# Mutating a minibinder against holo-[acyl-carrier-protein] synthase

Let's begin with the surface the binder covers. It belongs to holo-[acyl-carrier-protein] synthase from Mycoplasmatota, and it is made mostly of strands. Valine, leucine, isoleucine and aromatic side chains lie across those strands, alongside serines, acidic residues and several arginines. The binder is a helical protein of 85 residues, with three helices reaching this surface.

Here is the target: MLGVDLTDIRRFKEYSETLLIKFLHPIEIEQFKKVSIIKRADFLATRWAIKEAIFKADNQYYSFNQINITKDEVGRYVFKDFEISTSNEGRYIIAVVFKR

And here is the starting binder: SLRRFILQQFALVIRLAFKAIRQDAHVAVGGDPDDNVDDITGKQVDELDDALSPEADAAVFADFKPKAQAIGEQIQRRIEAYAAQ

The predicted pose of the binder on its target:
């Protein structure tokens, strides 16, 4: 099943700790703490887009803080048996996922 | 391979989705809906979006949702057909 989501990076320029706890996995929160201030909105928007796309592909994944998105050796996003790709143009990020 | 085909389809979905966004933003600032928007850059999209009212910006996102679903359904059928070979 294919999922697609569009996210606006500017929506994540301001964020609360409550937002982070609600949609990031604890491991992702630790990664976020290491991200430079200027790249934090990109980090959040990208993971939001991926998790929205995952939910659209398979509605069982409605609890985003239980989804730990990782990267493989070549930098591709990984979660279970999903194929995941992202791209951005200007302030927009699109995530596309396919559950095999 | 199936995985390579899936990644090729991802590139197509991304291109079609961004074309839809360019078209919506172009129209939102008074552009002709029949214009070709393939040559609009991401910087130009950002400049157009900065000029949008909150209502117009919300309309761009609302218009994108059904287009993204239709693109996704089309591409899913292509992946399924390829896998059945």
């Amino acid at each position: 099943m294919l999922g697609v989501d569009l996210t606006d990076i500017r929506r994540f320029k301001e964020y609360s700790e409550t937002l982070l706890i609600k949609f990031l996995h604890p491991i992702e929160i630790e990664q976020f703490k290491k991200v430079s201030i200027i790249k934090r909105a990109d980090f959040l928007a990208t993971r939001w887009a991926i998790k929205e796309a995952i939910f659209k592909a398979d509605n069982q994944y409605y609890s985003f803080n239980q989804i730990n998105i990782t990267k493989d050796e070549v930098g591709r996003y990984v979660f279970k048996d999903f194929e995941i790709s992202t791209s951005n143009e200007g302030r927009y990020i699109i995530a596309v996922v396919f559950k095999r | 391979s199936l995985r390579r085909f899936i990644l090729q389809q991802f590139a197509l979905v991304i291109r079609l989705a961004f074309k839809a966004i360019r078209q919506d933003a172009h129209v939102a600032v008074g552009g002709d809906p029949d214009d070709n928007v393939d040559d609009i850059t991401g910087k130009q999209v950002d400049e157009l979006d900065d000029a949008l009212s909150p209502e117009a910006d919300a309309a761009v996102f609302a218009d994108f949702k059904p287009k993204a679903q239709a693109i996704g359904e089309q591409i899913q059928r292509r992946i399924e057909a390829y896998a059945a070979q």

Each trial makes one mutation in the best binder so far, which we'll call the template. Every structure and outcome I describe is a computer prediction about the interface, and none comes from an experiment.

Trial 1. We start on helix 1 with Ile14Thr. The isoleucine rests against the target's Ser87, Ile94 and Val96. This variant underperforms in silico, so we keep the starting design. With threonine, the binder cannot be placed reliably on the target. A shorter, more polar side chain probably covers this largely hydrophobic spot less well.

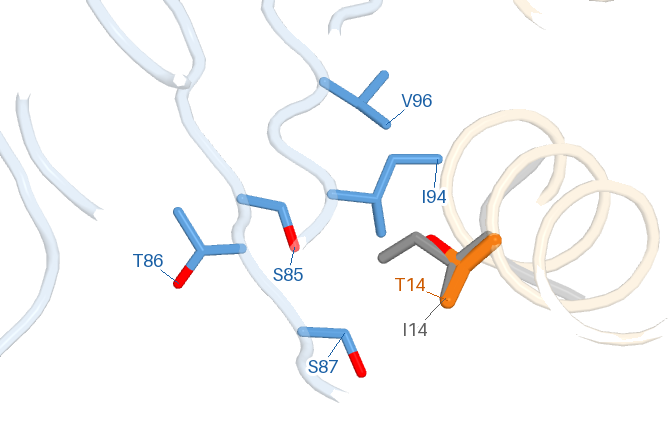
Ile14Thr, with the old side chain in gray, the new one in orange, and target residues including Ser87, Ile94 and Val96 in blue. In every panel, a dashed line is a polar contact in that particular model; the discussion ignores those that don't recur across predictions.

Trial 2. Over on helix 3, Asp57Arg reverses a charge. The aspartate forms a salt bridge with the target's Arg91, while sitting near the like charge of its Asp8. The mutation outperforms the template in silico and is carried forward. Arg57 now has a like-charged neighbor of its own in target Arg91, but the binder's Asp46 gains a salt bridge to target Arg10. That pairing, and relief from repulsion near Asp8, may outweigh the cost.

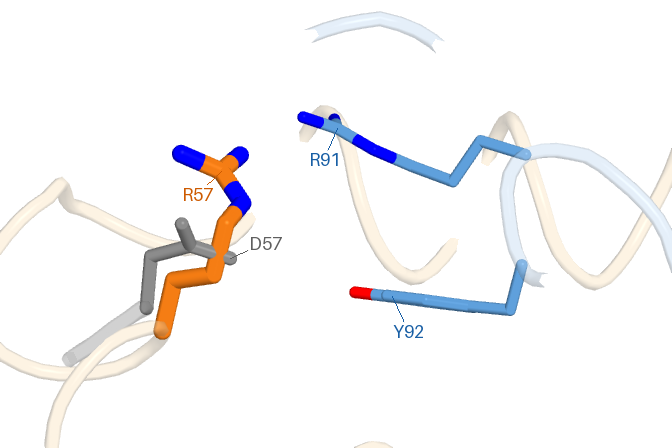
Asp57Arg beside the target's Arg91 and Tyr92.

Trial 3. Arg3Glu reverses a charge in the other direction. This arginine, near the start of helix 1, lies against the target's Arg76 and Glu83 and forms a salt bridge with the latter. In silico, the glutamate underperforms, and Arg3 stays. No trustworthy arrangement of the complex emerges; a plausible reading is that attraction to Glu83 has turned into repulsion.

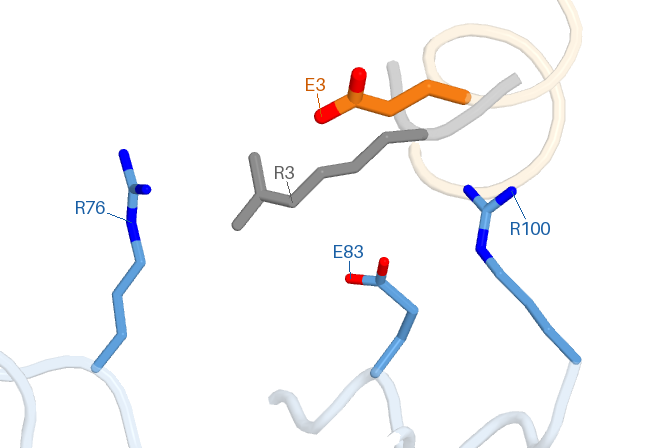
Arg3Glu with the target's Arg76, Glu83 and Arg100.

Trial 4. Now take Ala68Val on helix 3, where the alanine only grazes the target's Val4. The result is about level with the template, which stays as it is. Valine does make fuller contact with Val4, and the binder gains contact with target Leu2. However, its Val13 leaves Val4, its Ile6 leaves target Glu83, and its Asp46 loses the bridge to target Arg10. Gains and losses seem to cancel.

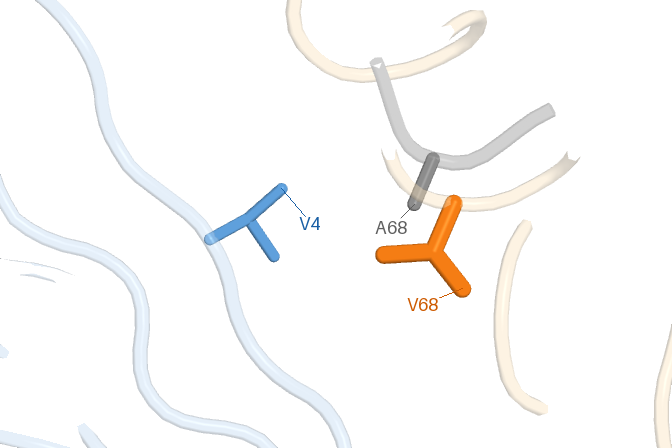
Ala68Val next to the target's Val4.

Trial 5. Val45Gly takes us to helix 2, where the valine leans on the target's Glu89 and Tyr92. It underperforms by a wide margin in silico and is dropped. The prediction leaves the binder's position uncertain. Glycine removes the side chain that made those contacts and also tends to loosen a helix, so either effect could be responsible.

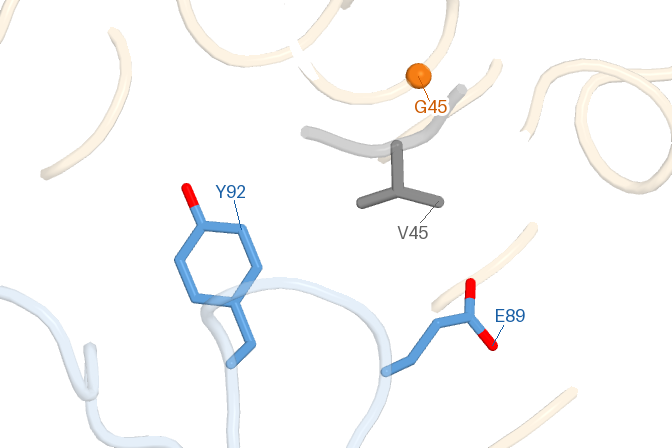
Val45Gly, overlaid on the template's pose, with the target's Glu89 and Tyr92.

Trial 6. We return to helix 1 for Arg3Tyr, again replacing the arginine that touches target Arg76 and pairs with target Glu83. The tyrosine underperforms in silico, leaving the template unchanged. It still touches Glu83 and hydrogen bonds to it, and the binder's Gln76 gains a hydrogen bond to the backbone of target Met1. But the salt bridge at position 3 is gone, as is the one from binder Asp46 to target Arg10. Together with trial 3, this suggests that a positive charge suits position 3.

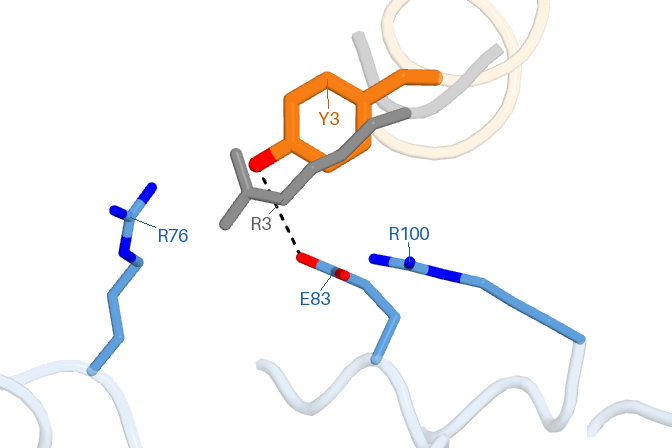
Arg3Tyr among the target's Arg76, Glu83 and Arg100.

Trial 7. Phe10Tyr adds a hydroxyl to a ring on helix 1. That ring spans two target strands, touching Glu83, Ile84 and Ser85 on one and Val96, Val97 and Phe98 on the other. In silico, the variant underperforms severely, so phenylalanine remains. We have no dependable complex to inspect, but burying a hydroxyl is costly without room and a hydrogen-bonding partner, and this site may offer neither.

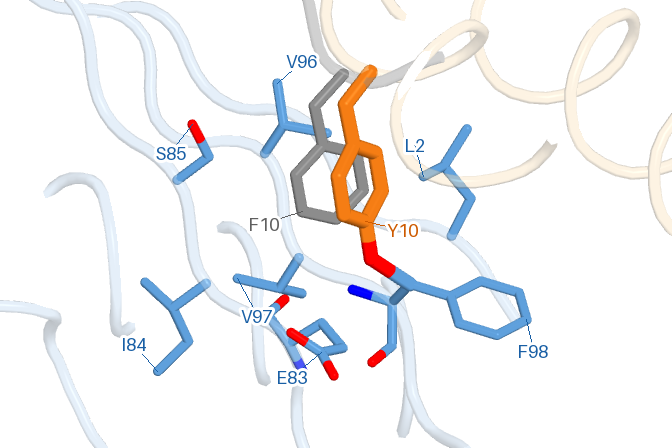
Phe10Tyr with the target's Leu2, Glu83 to Ser85, and Val96 to Phe98.

Trial 8. One helical turn away is Ile6Tyr, at a residue that contacts the target's Glu83 and Phe98. This mutation greatly underperforms the template in silico and is set aside. How the variant would sit on the target is unresolved. My inference is that the long, polar-tipped ring fits poorly in a space that accommodates a compact aliphatic side chain.

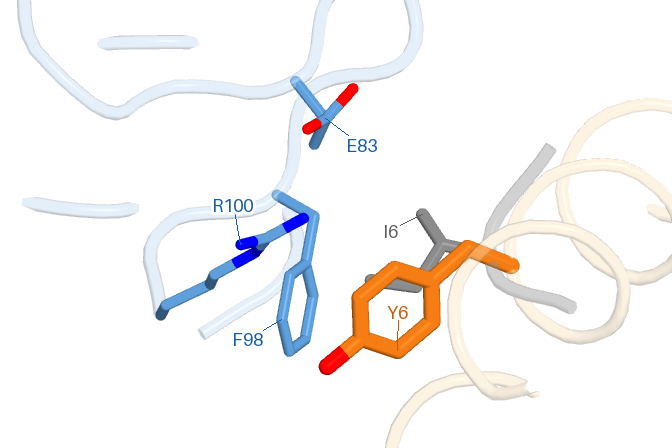
Ile6Tyr near the target's Glu83, Phe98 and Arg100.

Trial 9. Farther along helix 1, Phe18Lys replaces a ring lying over the target's Ser87, Asn88, Glu89 and Ile94. Lysine outperforms phenylalanine in silico, giving us a new template. It hydrogen bonds to Ser87 while still touching Glu89 and Ile94. The binder's Ala17 and Ile21 also reach Ile94 now, and Ile21 meets Glu89. This patch is mostly polar, so a slender chain with a charged tip may suit it while letting neighboring residues settle closer.

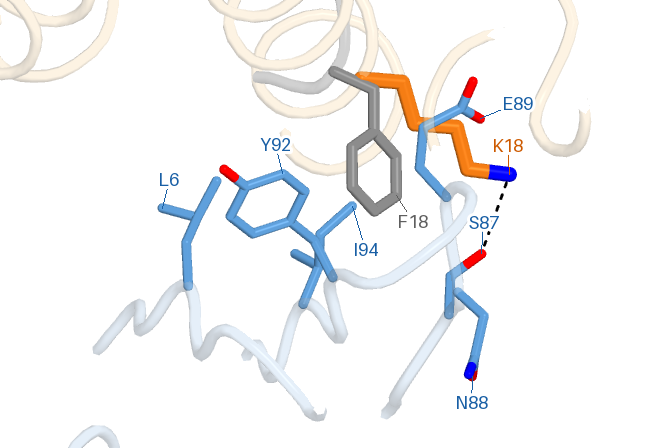
Phe18Lys with target residues including Ser87, Asn88, Glu89 and Ile94.

Trial 10. In the middle of the same helix, Val13Asp changes a residue that sits against the target's Val4 and Val96. The variant underperforms heavily in silico, and we keep the valine. No convincing placement of the binder is found. The likely problem is that a carboxylate between hydrophobic side chains gives up its water and gets nothing in return.

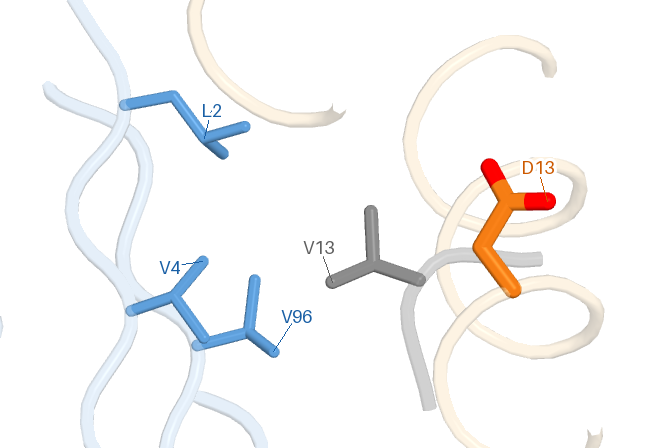
Val13Asp facing the target's Leu2, Val4 and Val96.

Trial 11. Ala25Leu enlarges a helix 1 residue that has no consistent contact with the target. In silico it outperforms the template, so the leucine is retained. It only brushes the target's Tyr92. Elsewhere, among other shifts, the binder's Phe61 picks up target Thr7 and its Val45 loses Tyr92. These contacts don't clearly explain the gain.

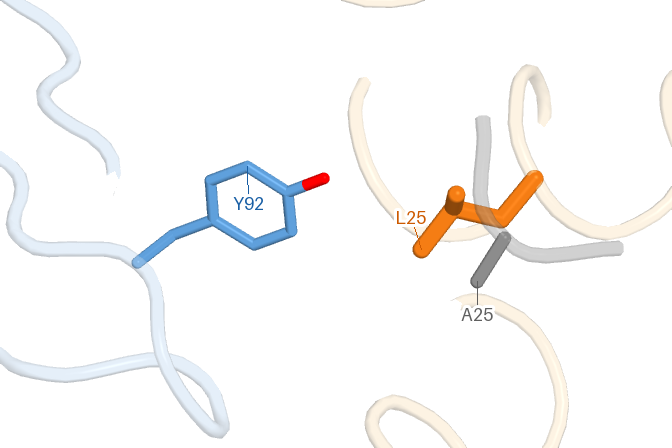
Ala25Leu alongside the target's Tyr92.

Trial 12. Now consider Lys18Arg. In the current template, the lysine hydrogen bonds to the target's Ser87 and the backbone of its Asn88, and touches its Glu89 and Ile94. Arginine underperforms in silico, so Lys18 stays. Yet arginine keeps all those interactions and adds a salt bridge to Glu89. The contacts don't account for the result, though the bulkier tip may be harder to accommodate.

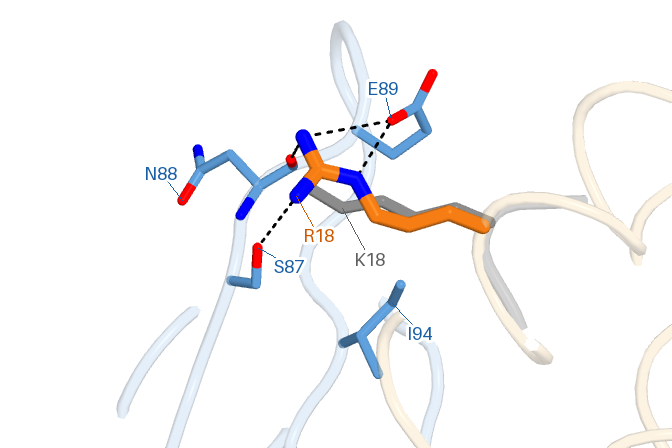
Lys18Arg with the target's Ser87, Asn88, Glu89 and Ile94.

Trial 13. Asp50Glu lengthens an acidic side chain on helix 2 that forms a salt bridge with the target's Arg91. The two designs perform about equally in silico, and the template keeps its aspartate. Glutamate preserves the bridge and also lies against Arg91. It appears that either length can present a negative charge to this loop.

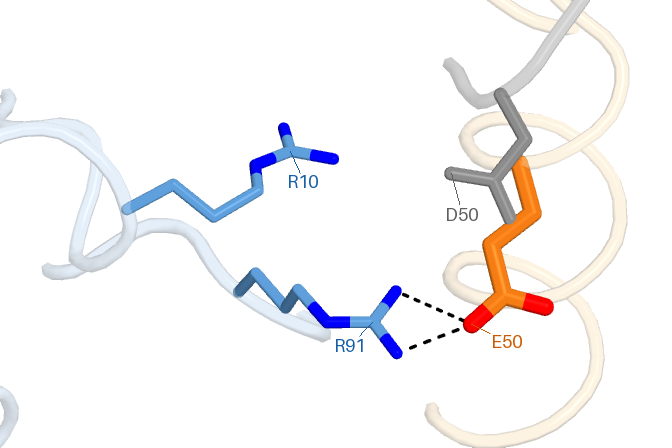
Asp50Glu near the target's Arg10 and Arg91.

Trial 14. Next door is Asp49Ala. This aspartate forms a salt bridge with the target's Arg10, and both touches and hydrogen bonds to its Tyr92. The alanine variant outperforms in silico and becomes the template. Ala49 nestles against target Arg91, the binder's Asp46 and Asp50 both pair with Arg10, and its Val45 regains Tyr92. Its Arg57 is also no longer near Arg10. Perhaps thinning a crowded acidic cluster lets the remaining charges pair more favorably.

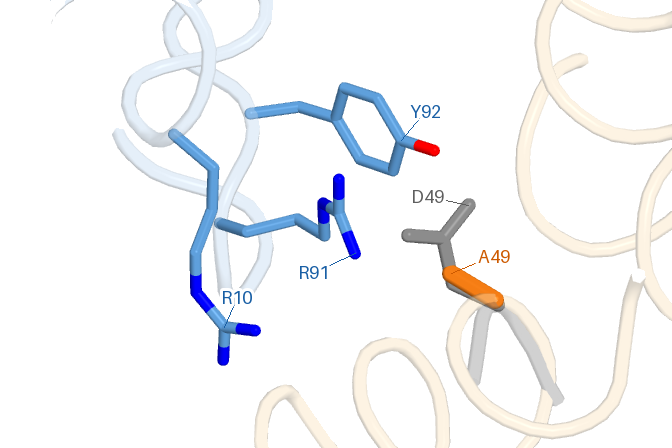
Asp49Ala with the target's Arg10, Arg91 and Tyr92.

Trial 15. Ile14Leu moves the branch point of a helix 1 side chain that currently touches the target's Ser87 and Val96. The computed outcome is essentially a tie, so isoleucine stays. Leucine keeps those contacts and extends to target Thr86 and Ile94, while the binder's Lys18 loses Ile94. Recalling the threonine in trial 1, I infer that hydrophobic bulk matters more here than exact shape.

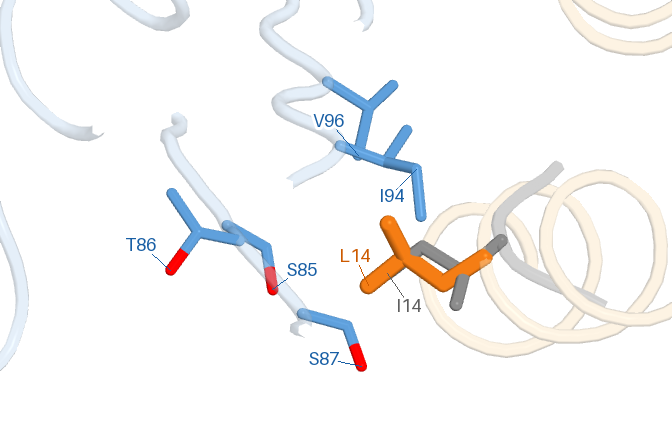
Ile14Leu over the target's Ser85, Thr86, Ser87, Ile94 and Val96.

Trial 16. On helix 3, Phe64Leu replaces a ring that rests on the target's Leu6. The mutation outperforms the template in silico, and we keep it. Leucine holds the same contact, while the binder's Lys65 gains a hydrogen bond to the Leu6 backbone and its Phe61 reaches target Asp8. Farther off, binder Leu7 comes against target Glu83, where Arg3 retains only its salt bridge. The smaller side chain may let helix 3 approach the strand more closely.

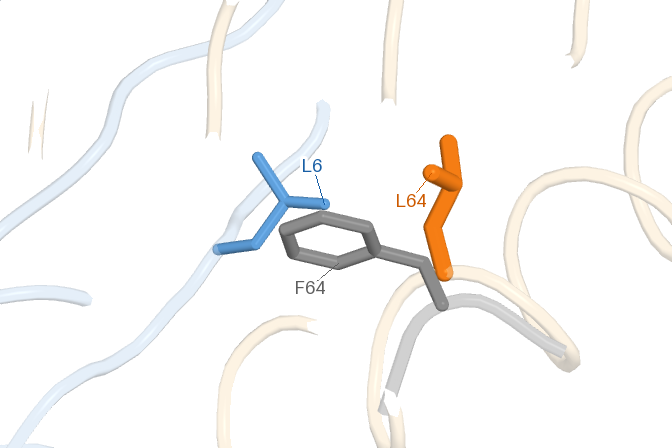
Phe64Leu beside the target's Leu6.

That brings us to the best design overall. It carries Phe18Lys, Ala25Leu, Asp49Ala, Asp57Arg and Phe64Leu, it far outperforms the starting binder in silico, and its interface is predicted with confidence.

Here is its sequence: SLRRFILQQFALVIRLAKKAIRQDLHVAVGGDPDDNVDDITGKQVDELADALSPEARAAVFADLKPKAQAIGEQIQRRIEAYAAQ

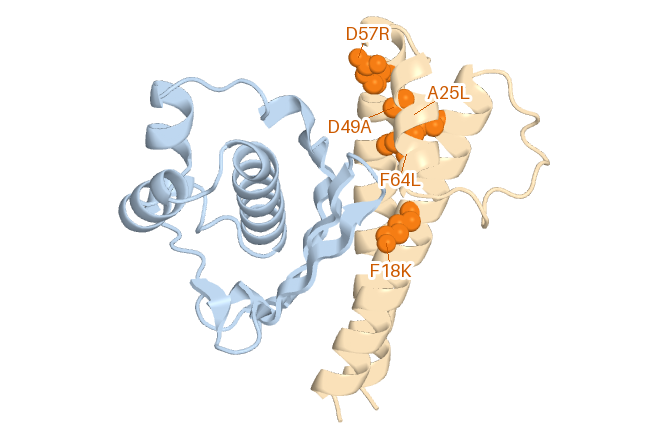
The whole final complex, with the target in pale blue, the binder in pale orange, and the side chains that differ from the start as orange spheres.

So what does this target want from a binder? The predictions favor a hydrophobic stripe along helix 1, laid over the target's strands: Ile6, Phe10, Val13, and isoleucine or leucine at 14, with Ile21 extending the contact. On either side they favor positive residues, with Arg3 pairing with target Glu83 and Lys18, in preference to phenylalanine or arginine, reaching target Ser87 and Asn88. Beyond these, leucine is preferred to alanine at 25.

On helix 2, they favor Val45 and a small residue at 49, with the acids at 46 and 50 facing the target's Arg10 and Arg91. On helix 3, they favor arginine over aspartate at 57 and leucine over phenylalanine at 64, while the binder's Phe61, Lys65 and Gln76, untested here, follow the target's first strand.

They argue against polar or charged groups in the hydrophobic stripe, even a tyrosine hydroxyl, against glycine at 45, and against giving up the positive charge at 3. They also favor judging each mutation by the whole interface, since a design can gain a salt bridge and fare worse, or surrender one and fare better.